# Fitting an antibody to the surface of RsfS

How does a protein cover exposed aromatic and aliphatic side chains when charged groups lie among them? Nonpolar surfaces benefit from leaving water, while a charge or backbone carbonyl that loses its water needs a new partner. This site on the ribosomal silencing factor RsfS, from Bacteria division WOR-3, poses that problem to an antibody Fv across strands, loops and a helical stretch. All structures and binding changes here are computed, and none is measured in the lab.

Target: MLDNNLVTNSEILAKKLAALIEEKKGGDVLVFDLRGLSPIADFFVIATALSDVHVKTIANHISERESPQHIEGLTAATWVLLDFIDVVVHIFSRDAREFYGLERLWGDAPRVEYG

Starting antibody: VH: EVQLVQSGAEVKKPGSSVKVSCKASGGTFRTSIISWVRQAPGQGLEWMGGIIIIFGTANYAQKFQGRVTITADESTSTAYMELSSLRSEDTAVYYCARSEYLSADLDSWGQGTLVTVSS VL: NFMLTQPHSVSESPGKTVTISCTRSSGNIGRKFIYWYQQRPGSAPTTVIYRDDKRPSGVPDRFSGSIDSSSNSASLTISGLKTEDEADYYCQSYGPFGIYWVFGGGTKLTVL

Structure prediction before any mutation:
Amino acid sequence: MLDNNLVTNSEILAKKLAALIEEKKGGDVLVFDLRGLSPIADFFVIATALSDVHVKTIANHISERESPQHIEGLTAATWVLLDFIDVVVHIFSRDAREFYGLERLWGDAPRVEYG
Amino acid sequence: EVQLVQSGAEVKKPGSSVKVSCKASGGTFRTSIISWVRQAPGQGLEWMGGIIIIFGTANYAQKFQGRVTITADESTSTAYMELSSLRSEDTAVYYCARSEYLSADLDSWGQGTLVTVSS
Amino acid sequence: NFMLTQPHSVSESPGKTVTISCTRSSGNIGRKFIYWYQQRPGSAPTTVIYRDDKRPSGVPDRFSGSIDSSSNSASLTISGLKTEDEADYYCQSYGPFGIYWVFGGGTKLTVL
């Protein structure tokens, strides 16, 4: 970021997606800034849900307001990925979040303050 | 339970390229990372790069940047590693390995492909 | 941007216990998972420990992994050594930002 007066479209989107998750009571929401660090995306947003129904509720809430290019995992809903090209959202059940250890895998990336 | 089958051994001349295939069966290919690791004779394991299938995104070790291209074809559940501008020191067994995207836990190795680069 | 250093070789008698170390040169070893692979001559590697201390299905419980933050190292411990355990063992972790793999140099285990 070379201009302190500019927030990129991907950063704005990541923060909006984090807020949408919190509106539906998604927990443990983290935003990782991957810009310049990984070709995967500009930002990862990860969150925890209480049940498969809760995962679906959050995913549907997001999808009604921002159109993902791709959604993966929605049938079983133990882990759902919403791909917005420059931002990727991961919604986990609590057990899946602990099992995959995603924070540990990406823990070197800066975290974004939002909200 | 995930099985990886690689293409056969190859003999190449310096300056040429090689493309090794890695076909996966079992498990879910779409949520895989397919990584490429080589082992020169008498040497240890060396990570070359990998591809995250669901995003189509490849990452490369700095040593190989510009010489290696890793791709995948979801319709055939096959990943490919192409190494160009071959040198004699590229003689090695090339392995593919599969891990689950989110955990990165490696759970399967291919049988290896011997690539011999000789004048 | 770090190295994983293993002893070049270790040896021990059948029935005894061996520990293979894996020392990280920079950064806290506990921040990233450590994996251990066994490779017998002429064969592809196989996973014996994942995520620091977990065993895949089919790996005997005499294989165990541990992390020692004070020495910035991981250890693979094999108890009740059998002649079939004779192999090369590699530790592995992720580099910065979780996108690069780093292997240790490997340890040849001889069971005498």

Numbering is sequential along each chain and follows no antibody scheme. Each trial mutates the template, meaning the best design so far.

## Heavy-chain CDR-H2 and CDR-H3

Trial 1. Heavy-chain F55 rests against target I40, L81 and V88. What does F55E do?

Prediction: The mutation is deleterious in silico, and the starting antibody remains the template. The variant cannot be placed reliably on the target. A likely reason is that glutamate brings a charge to a nonpolar patch that the ring used to cover.

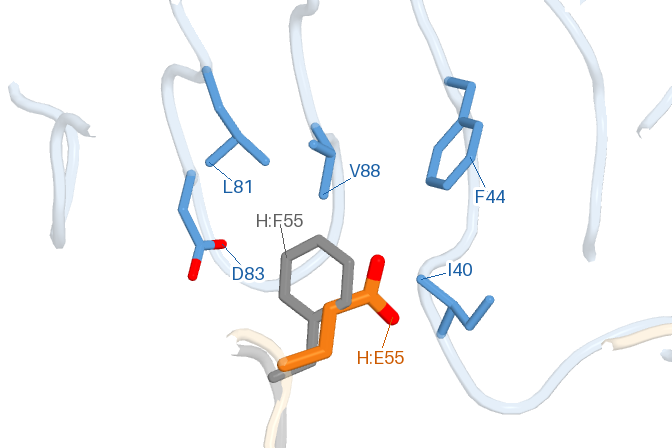
Heavy-chain F55E is overlaid on the earlier pose near target I40, L81 and V88, with the old side chain gray, the new one orange and target residues blue. The close-ups each come from a single predicted structure, whose polar contacts are dashed; the text counts only contacts that most of the models share.

Trial 2. Heavy-chain L106 makes no lasting contact with the target. How does L106F fare?

Prediction: It is computed to be favorable and enters the template. The phenylalanine makes no lasting contact either, but its neighbors shift. Heavy-chain E100 gains a hydrogen bond to target Y100, and heavy-chain Y101 and L102 reach target L81 and W106, respectively, while some other contacts with target Y100 and L105 lapse. The larger residue may reposition CDR-H3 from behind.

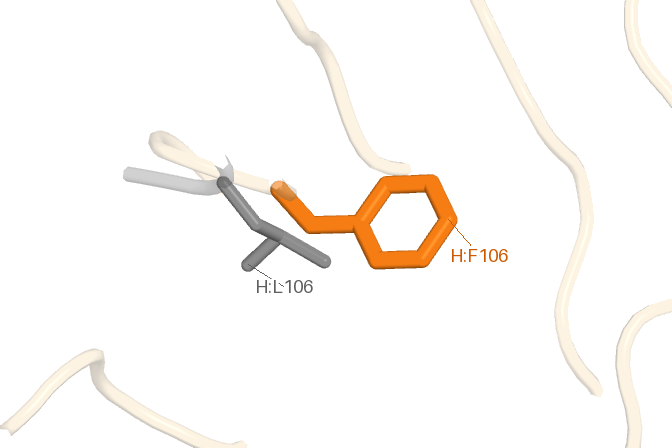
Heavy-chain L106F is shown with no target residue close enough to draw.

## CDR-L3 and its heavy-chain neighbor

Trial 3. Light-chain F97 lies against target L105 and W106. What follows from F97I?

Prediction: The variant underperforms in silico and is set aside. Isoleucine keeps target W106 but loses L105, and heavy-chain T31 and L102 lose target W79 and W106, respectively. In this setting, the smaller, branched side chain seems to cover the helical surface less well.

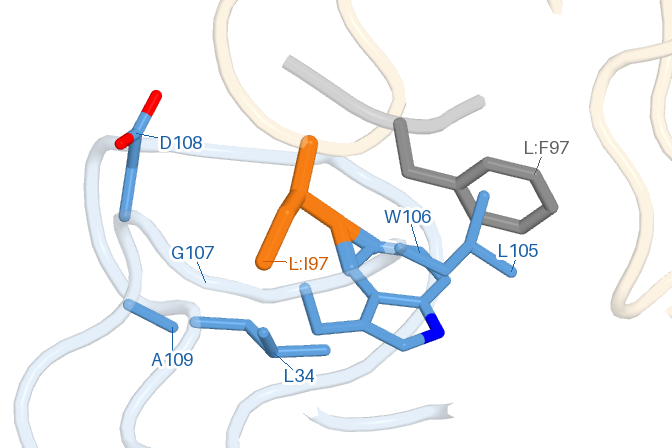
Light-chain F97I appears beside target L105, W106 and D108.

Trial 4. Heavy-chain E100 hydrogen-bonds to target Y100. Light-chain Y94 touches target L105 and bonds to the backbone of target R104, while light-chain F97 meets target L105 and W106. What if heavy-chain E100D is combined with light-chain Y94H and F97I?

Prediction: The combination is predicted to bind more tightly, and all three mutations carry forward. Heavy-chain D100 has no steady target contact, and light-chain H94 retains only target L105. Light-chain I97 now touches target L37, W106, D108 and A109, and light-chain G98 forms a backbone-to-backbone hydrogen bond with target L105. Since F97I alone is computed to be unfavorable, its companions may let the loop settle differently, but no single mutation can take the credit.

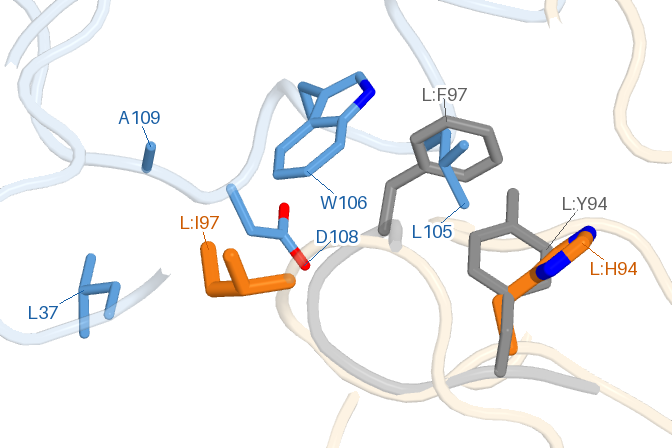
Light-chain F97I and Y94H are shown near target L37, L105, W106, D108 and A109, with the old binder overlaid on the new pose.

## CDR-L1 and the surrounding loops

Trial 5. Light-chain N28 has no steady partner on the target. What is the effect of N28S?

Prediction: It is computed to be unfavorable, so asparagine stays. Serine also lacks a target partner. Elsewhere, light-chain I97 loses target D108 and heavy-chain R30 gains packing against target H70, changes that do not clearly explain the result.

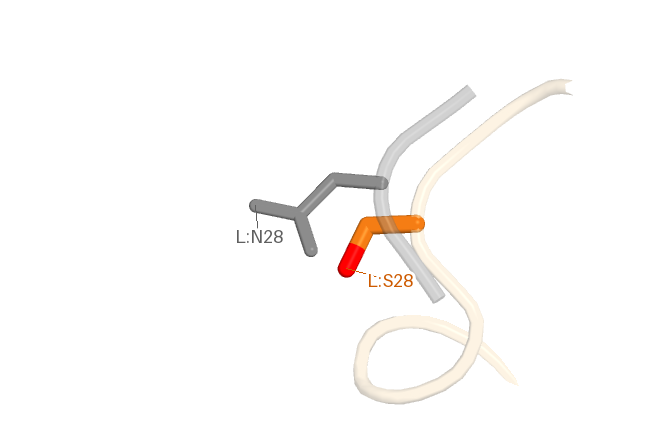
Light-chain N28S is shown with no target residue in drawing range.

Trial 6. Light-chain R31 forms a salt bridge with target D108. How does R31N compare?

Prediction: The mutation is about neutral, and the template is unchanged. Asparagine only grazes target R104. The salt bridge may be worth little on balance, as is common for ion pairs exposed to water.

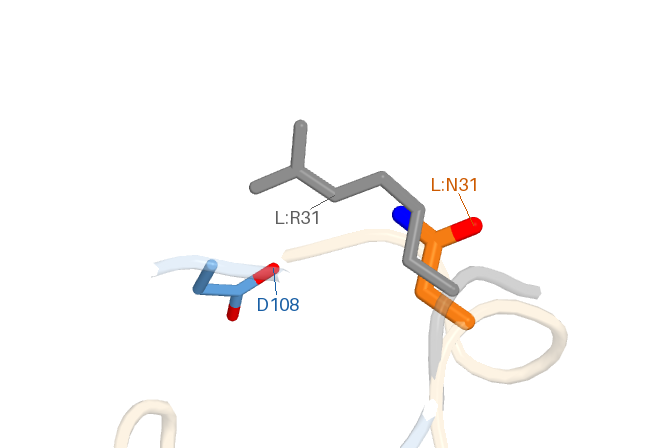
Light-chain R31N appears with target D108.

Trial 7. Light-chain W101 has no persistent target contact. What comes of W101Y?

Prediction: This variant outperforms the template in silico and replaces it. Tyrosine also stays clear of the target, but light-chain I99 now packs against target L105 and W106. The light-chain G98 backbone bond is lost, as is the contact between heavy-chain Y101 and target W79. A smaller ring may help indirectly by changing how CDR-L3 sits.

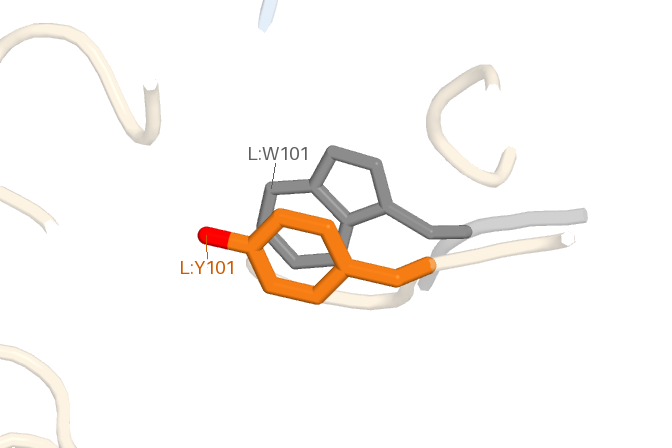
Light-chain W101Y is shown with no target residue near enough to include.

Trial 8. Heavy-chain N59 and D100 brush target P39 and Y100, respectively, and light-chain P96 rests on target D108. What happens with heavy-chain N59F and D100V plus light-chain P96H?

Prediction: The variant is predicted to bind far more weakly and is dropped. Both new heavy-chain residues still only brush their partners. The histidine skims target L37, L105 and D108, and light-chain I97 loses target D108. The added nonpolar groups apparently find little to cover, though this trial cannot apportion the loss.

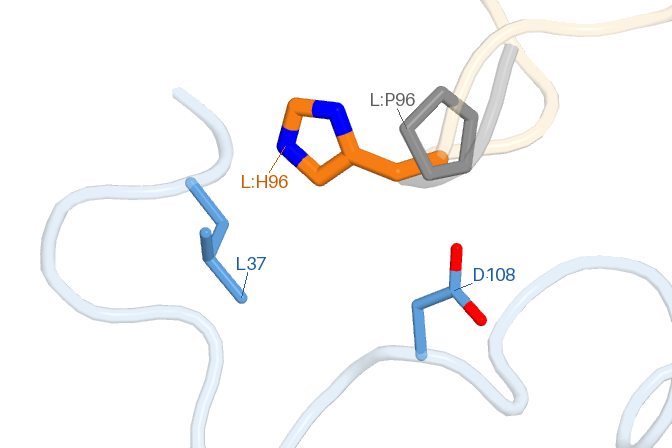
Light-chain P96H is drawn with target L37 and D108.

## The light chain along the helical stretch

Trial 9. Light-chain D52 makes a salt bridge with target R104. What does D52W change?

Prediction: It is strongly deleterious in silico, and aspartate is retained. No dependable bound arrangement emerges. Tryptophan removes the arginine's countercharge and adds considerable bulk, and either could be responsible.

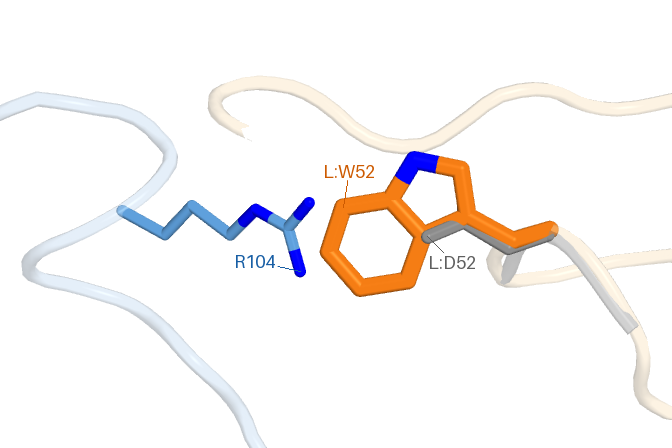
Light-chain D52W is overlaid on the earlier pose beside target R104.

Trial 10. Light-chain H94 sits against target L105. How does H94W fare?

Prediction: The variant underperforms by a wide margin in silico, so histidine stays. Tryptophan touches target G101, R104 and L105, but light-chain R31 loses its salt bridge to target D108 and light-chain I99 loses target W106. A position that accommodates tyrosine or histidine may be too tight for a fused ring, which would gain contacts at its neighbors' expense.

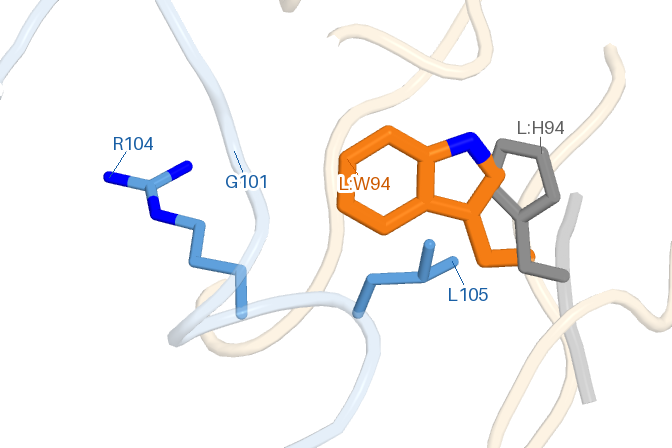
Light-chain H94W appears among target G101, R104 and L105.

Trial 11. Light-chain R51 hydrogen-bonds to the backbone of target F99. What is the effect of R51W?

Prediction: The mutation is computed to be highly unfavorable and is not kept. The variant's position on the target is uncertain. Tryptophan probably cannot match the reach and flexibility with which arginine donates hydrogen bonds to backbone carbonyls.

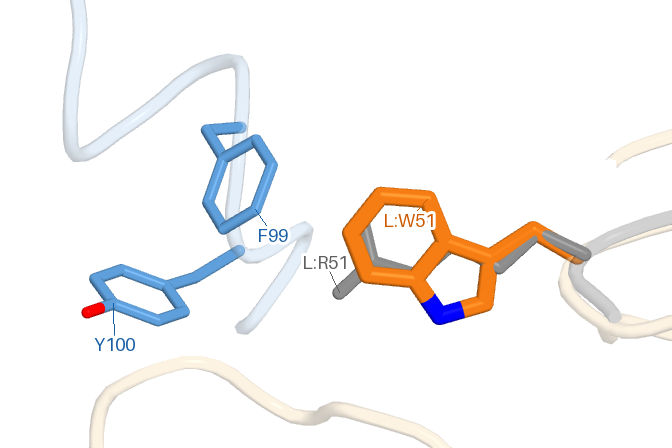
Light-chain R51W is overlaid on the earlier pose near target F99 and Y100.

Trial 12. Light-chain G30 and R31 bond through their backbones to target R104, and light-chain K32 bonds to the backbone of target R104 and L105. Both basic light-chain residues also pair with target D108. What do G30K, R31Q and K32N do together?

Prediction: Much weaker binding is predicted, and the template stands. Light-chain K30 and N32 make backbone bonds to target R104, and light-chain Q31 bonds to target D108 and the G107 backbone, but the salt bridges are gone. Losing those charge pairs or the glycine's backbone freedom could be costly; the effects are not separated.

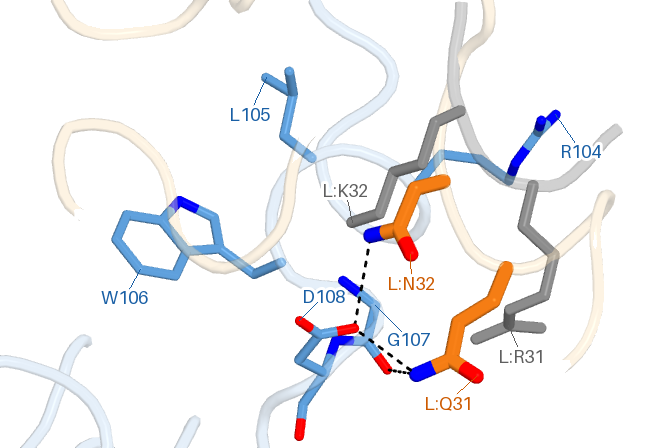
Light-chain K32N and R31Q are shown with target R104, L105, G107 and D108.

## The rim around target W106 and D108

Trial 13. Light-chain R31 has a backbone bond to target R104 and a salt bridge to target D108. What follows from R31F?

Prediction: The variant performs about the same in silico and is not adopted. Phenylalanine hardly reaches target R104, while heavy-chain Y101 regains target W79 and light-chain R51 engages target Y100. Those gains may offset the loss, or the arginine may contribute little.

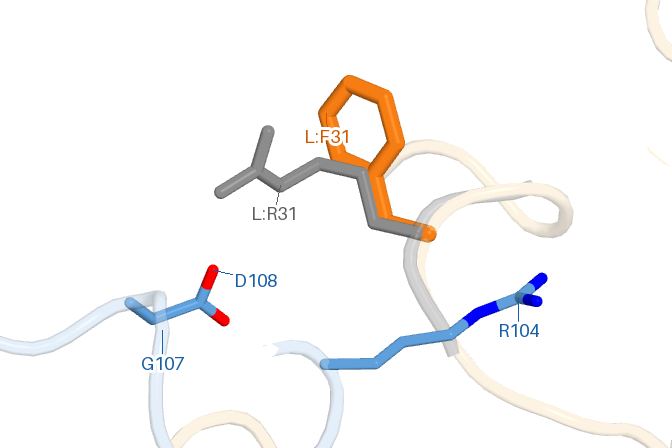
Light-chain R31F is drawn near target R104, G107 and D108.

Trial 14. Light-chain P96 rests on target D108. What does P96H do alone?

Prediction: It is predicted to be deleterious, though less so than the combination in trial 8, and proline stays. Histidine packs against target L37 and D108, but light-chain I97 loses target D108 and light-chain I99 loses target L105. Proline's rigidity may hold these neighbors in place.

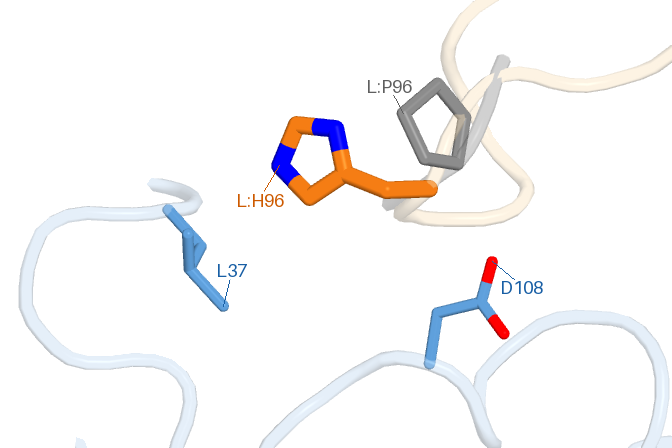
Light-chain P96H appears beside target L37 and D108.

Trial 15. Light-chain I99 contacts target L105 and W106. How does I99S compare?

Prediction: The computed effect is roughly neutral, leaving the template as it is. Serine only grazes target W106, while light-chain R51 gains packing and a hydrogen bond at target Y100. The isoleucine's contacts appear dispensable, so they may not explain the gain in trial 7.

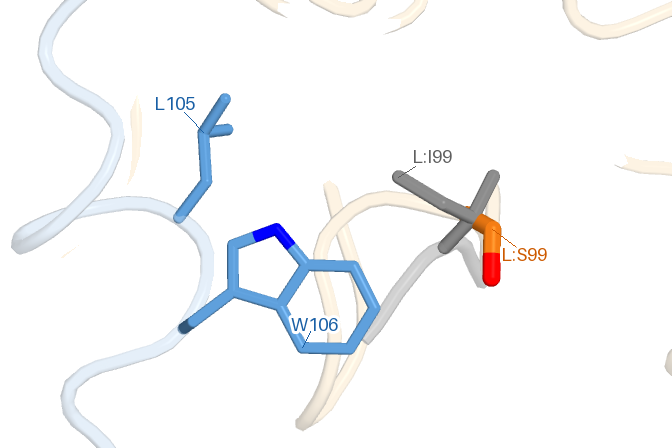
Light-chain I99S is shown with target L105 and W106.

Trial 16. Light-chain R31 still bonds through its backbone to target R104 and pairs with target D108. What does R31N do in the present template?

Prediction: Here it is predicted to be beneficial and is kept. Asparagine lightly touches target R104 and D108, and heavy-chain F55 loses target L81, so the contacts do not explain the gain. This template differs from that of trial 6 only by light-chain W101Y, which suggests that the effect depends on background.

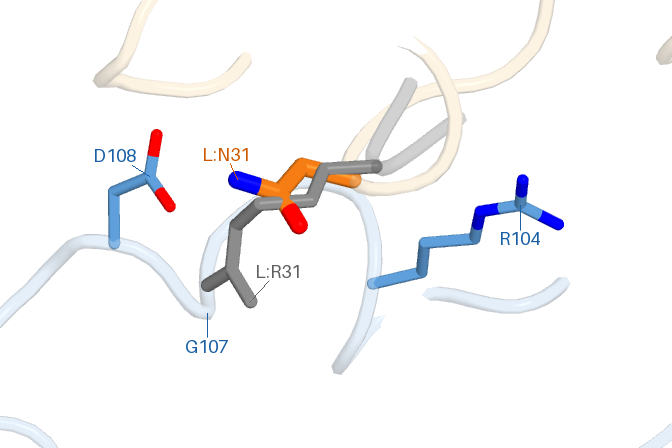
Light-chain R31N is drawn with target R104, G107 and D108.

## The whole interface

The best design is that of trial 16, which far outperforms the starting antibody in silico and has a confidently predicted interface. It carries heavy-chain E100D and L106F with light-chain R31N, Y94H, F97I and W101Y.

Final antibody: VH: EVQLVQSGAEVKKPGSSVKVSCKASGGTFRTSIISWVRQAPGQGLEWMGGIIIIFGTANYAQKFQGRVTITADESTSTAYMELSSLRSEDTAVYYCARSDYLSADFDSWGQGTLVTVSS VL: NFMLTQPHSVSESPGKTVTISCTRSSGNIGNKFIYWYQQRPGSAPTTVIYRDDKRPSGVPDRFSGSIDSSSNSASLTISGLKTEDEADYYCQSHGPIGIYYVFGGGTKLTVL

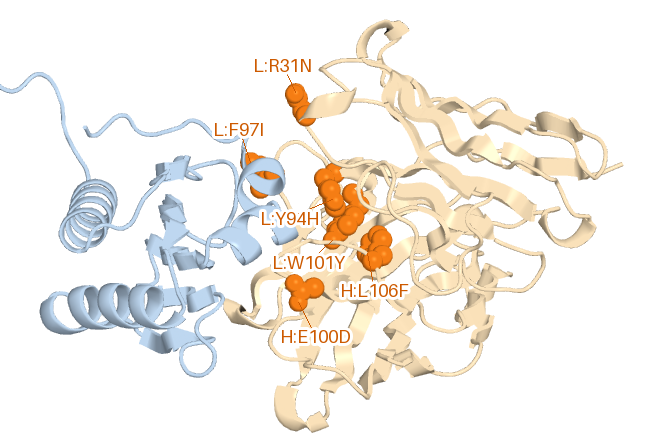
The final complex shows the target in pale blue and the binder in pale orange, with side chains that differ from the start as orange spheres.

What does this target want from a binder?

On the heavy-chain side, the predictions favor nonpolar cover, with F55 rather than an acid against target I40 and V88. The final model also places heavy-chain Y101 and L102 on target W79 and pairs heavy-chain R30 with target E72, though no trial tests these positions.

Along the helical stretch, they favor matched polar groups: light-chain D52 opposite target R104, and light-chain R51 bonding to the backbone of target F99 and Y100. Light-chain G30 and K32, the latter paired with target D108, look worth keeping, although they are only tested in combination. Light-chain position 31 needs no charge, and light-chain position 99 tolerates serine.

In CDR-L3, the predictions favor proline at 96 and a modest ring at 94 against target L105, with isoleucine at 97 favored only alongside its companion mutations. Away from direct contact, they favor heavy-chain F106 and light-chain N28 and Y101. They argue against tryptophan at light-chain 51, 52 or 94, and against judging a mutation only by the contacts its own side chain gains.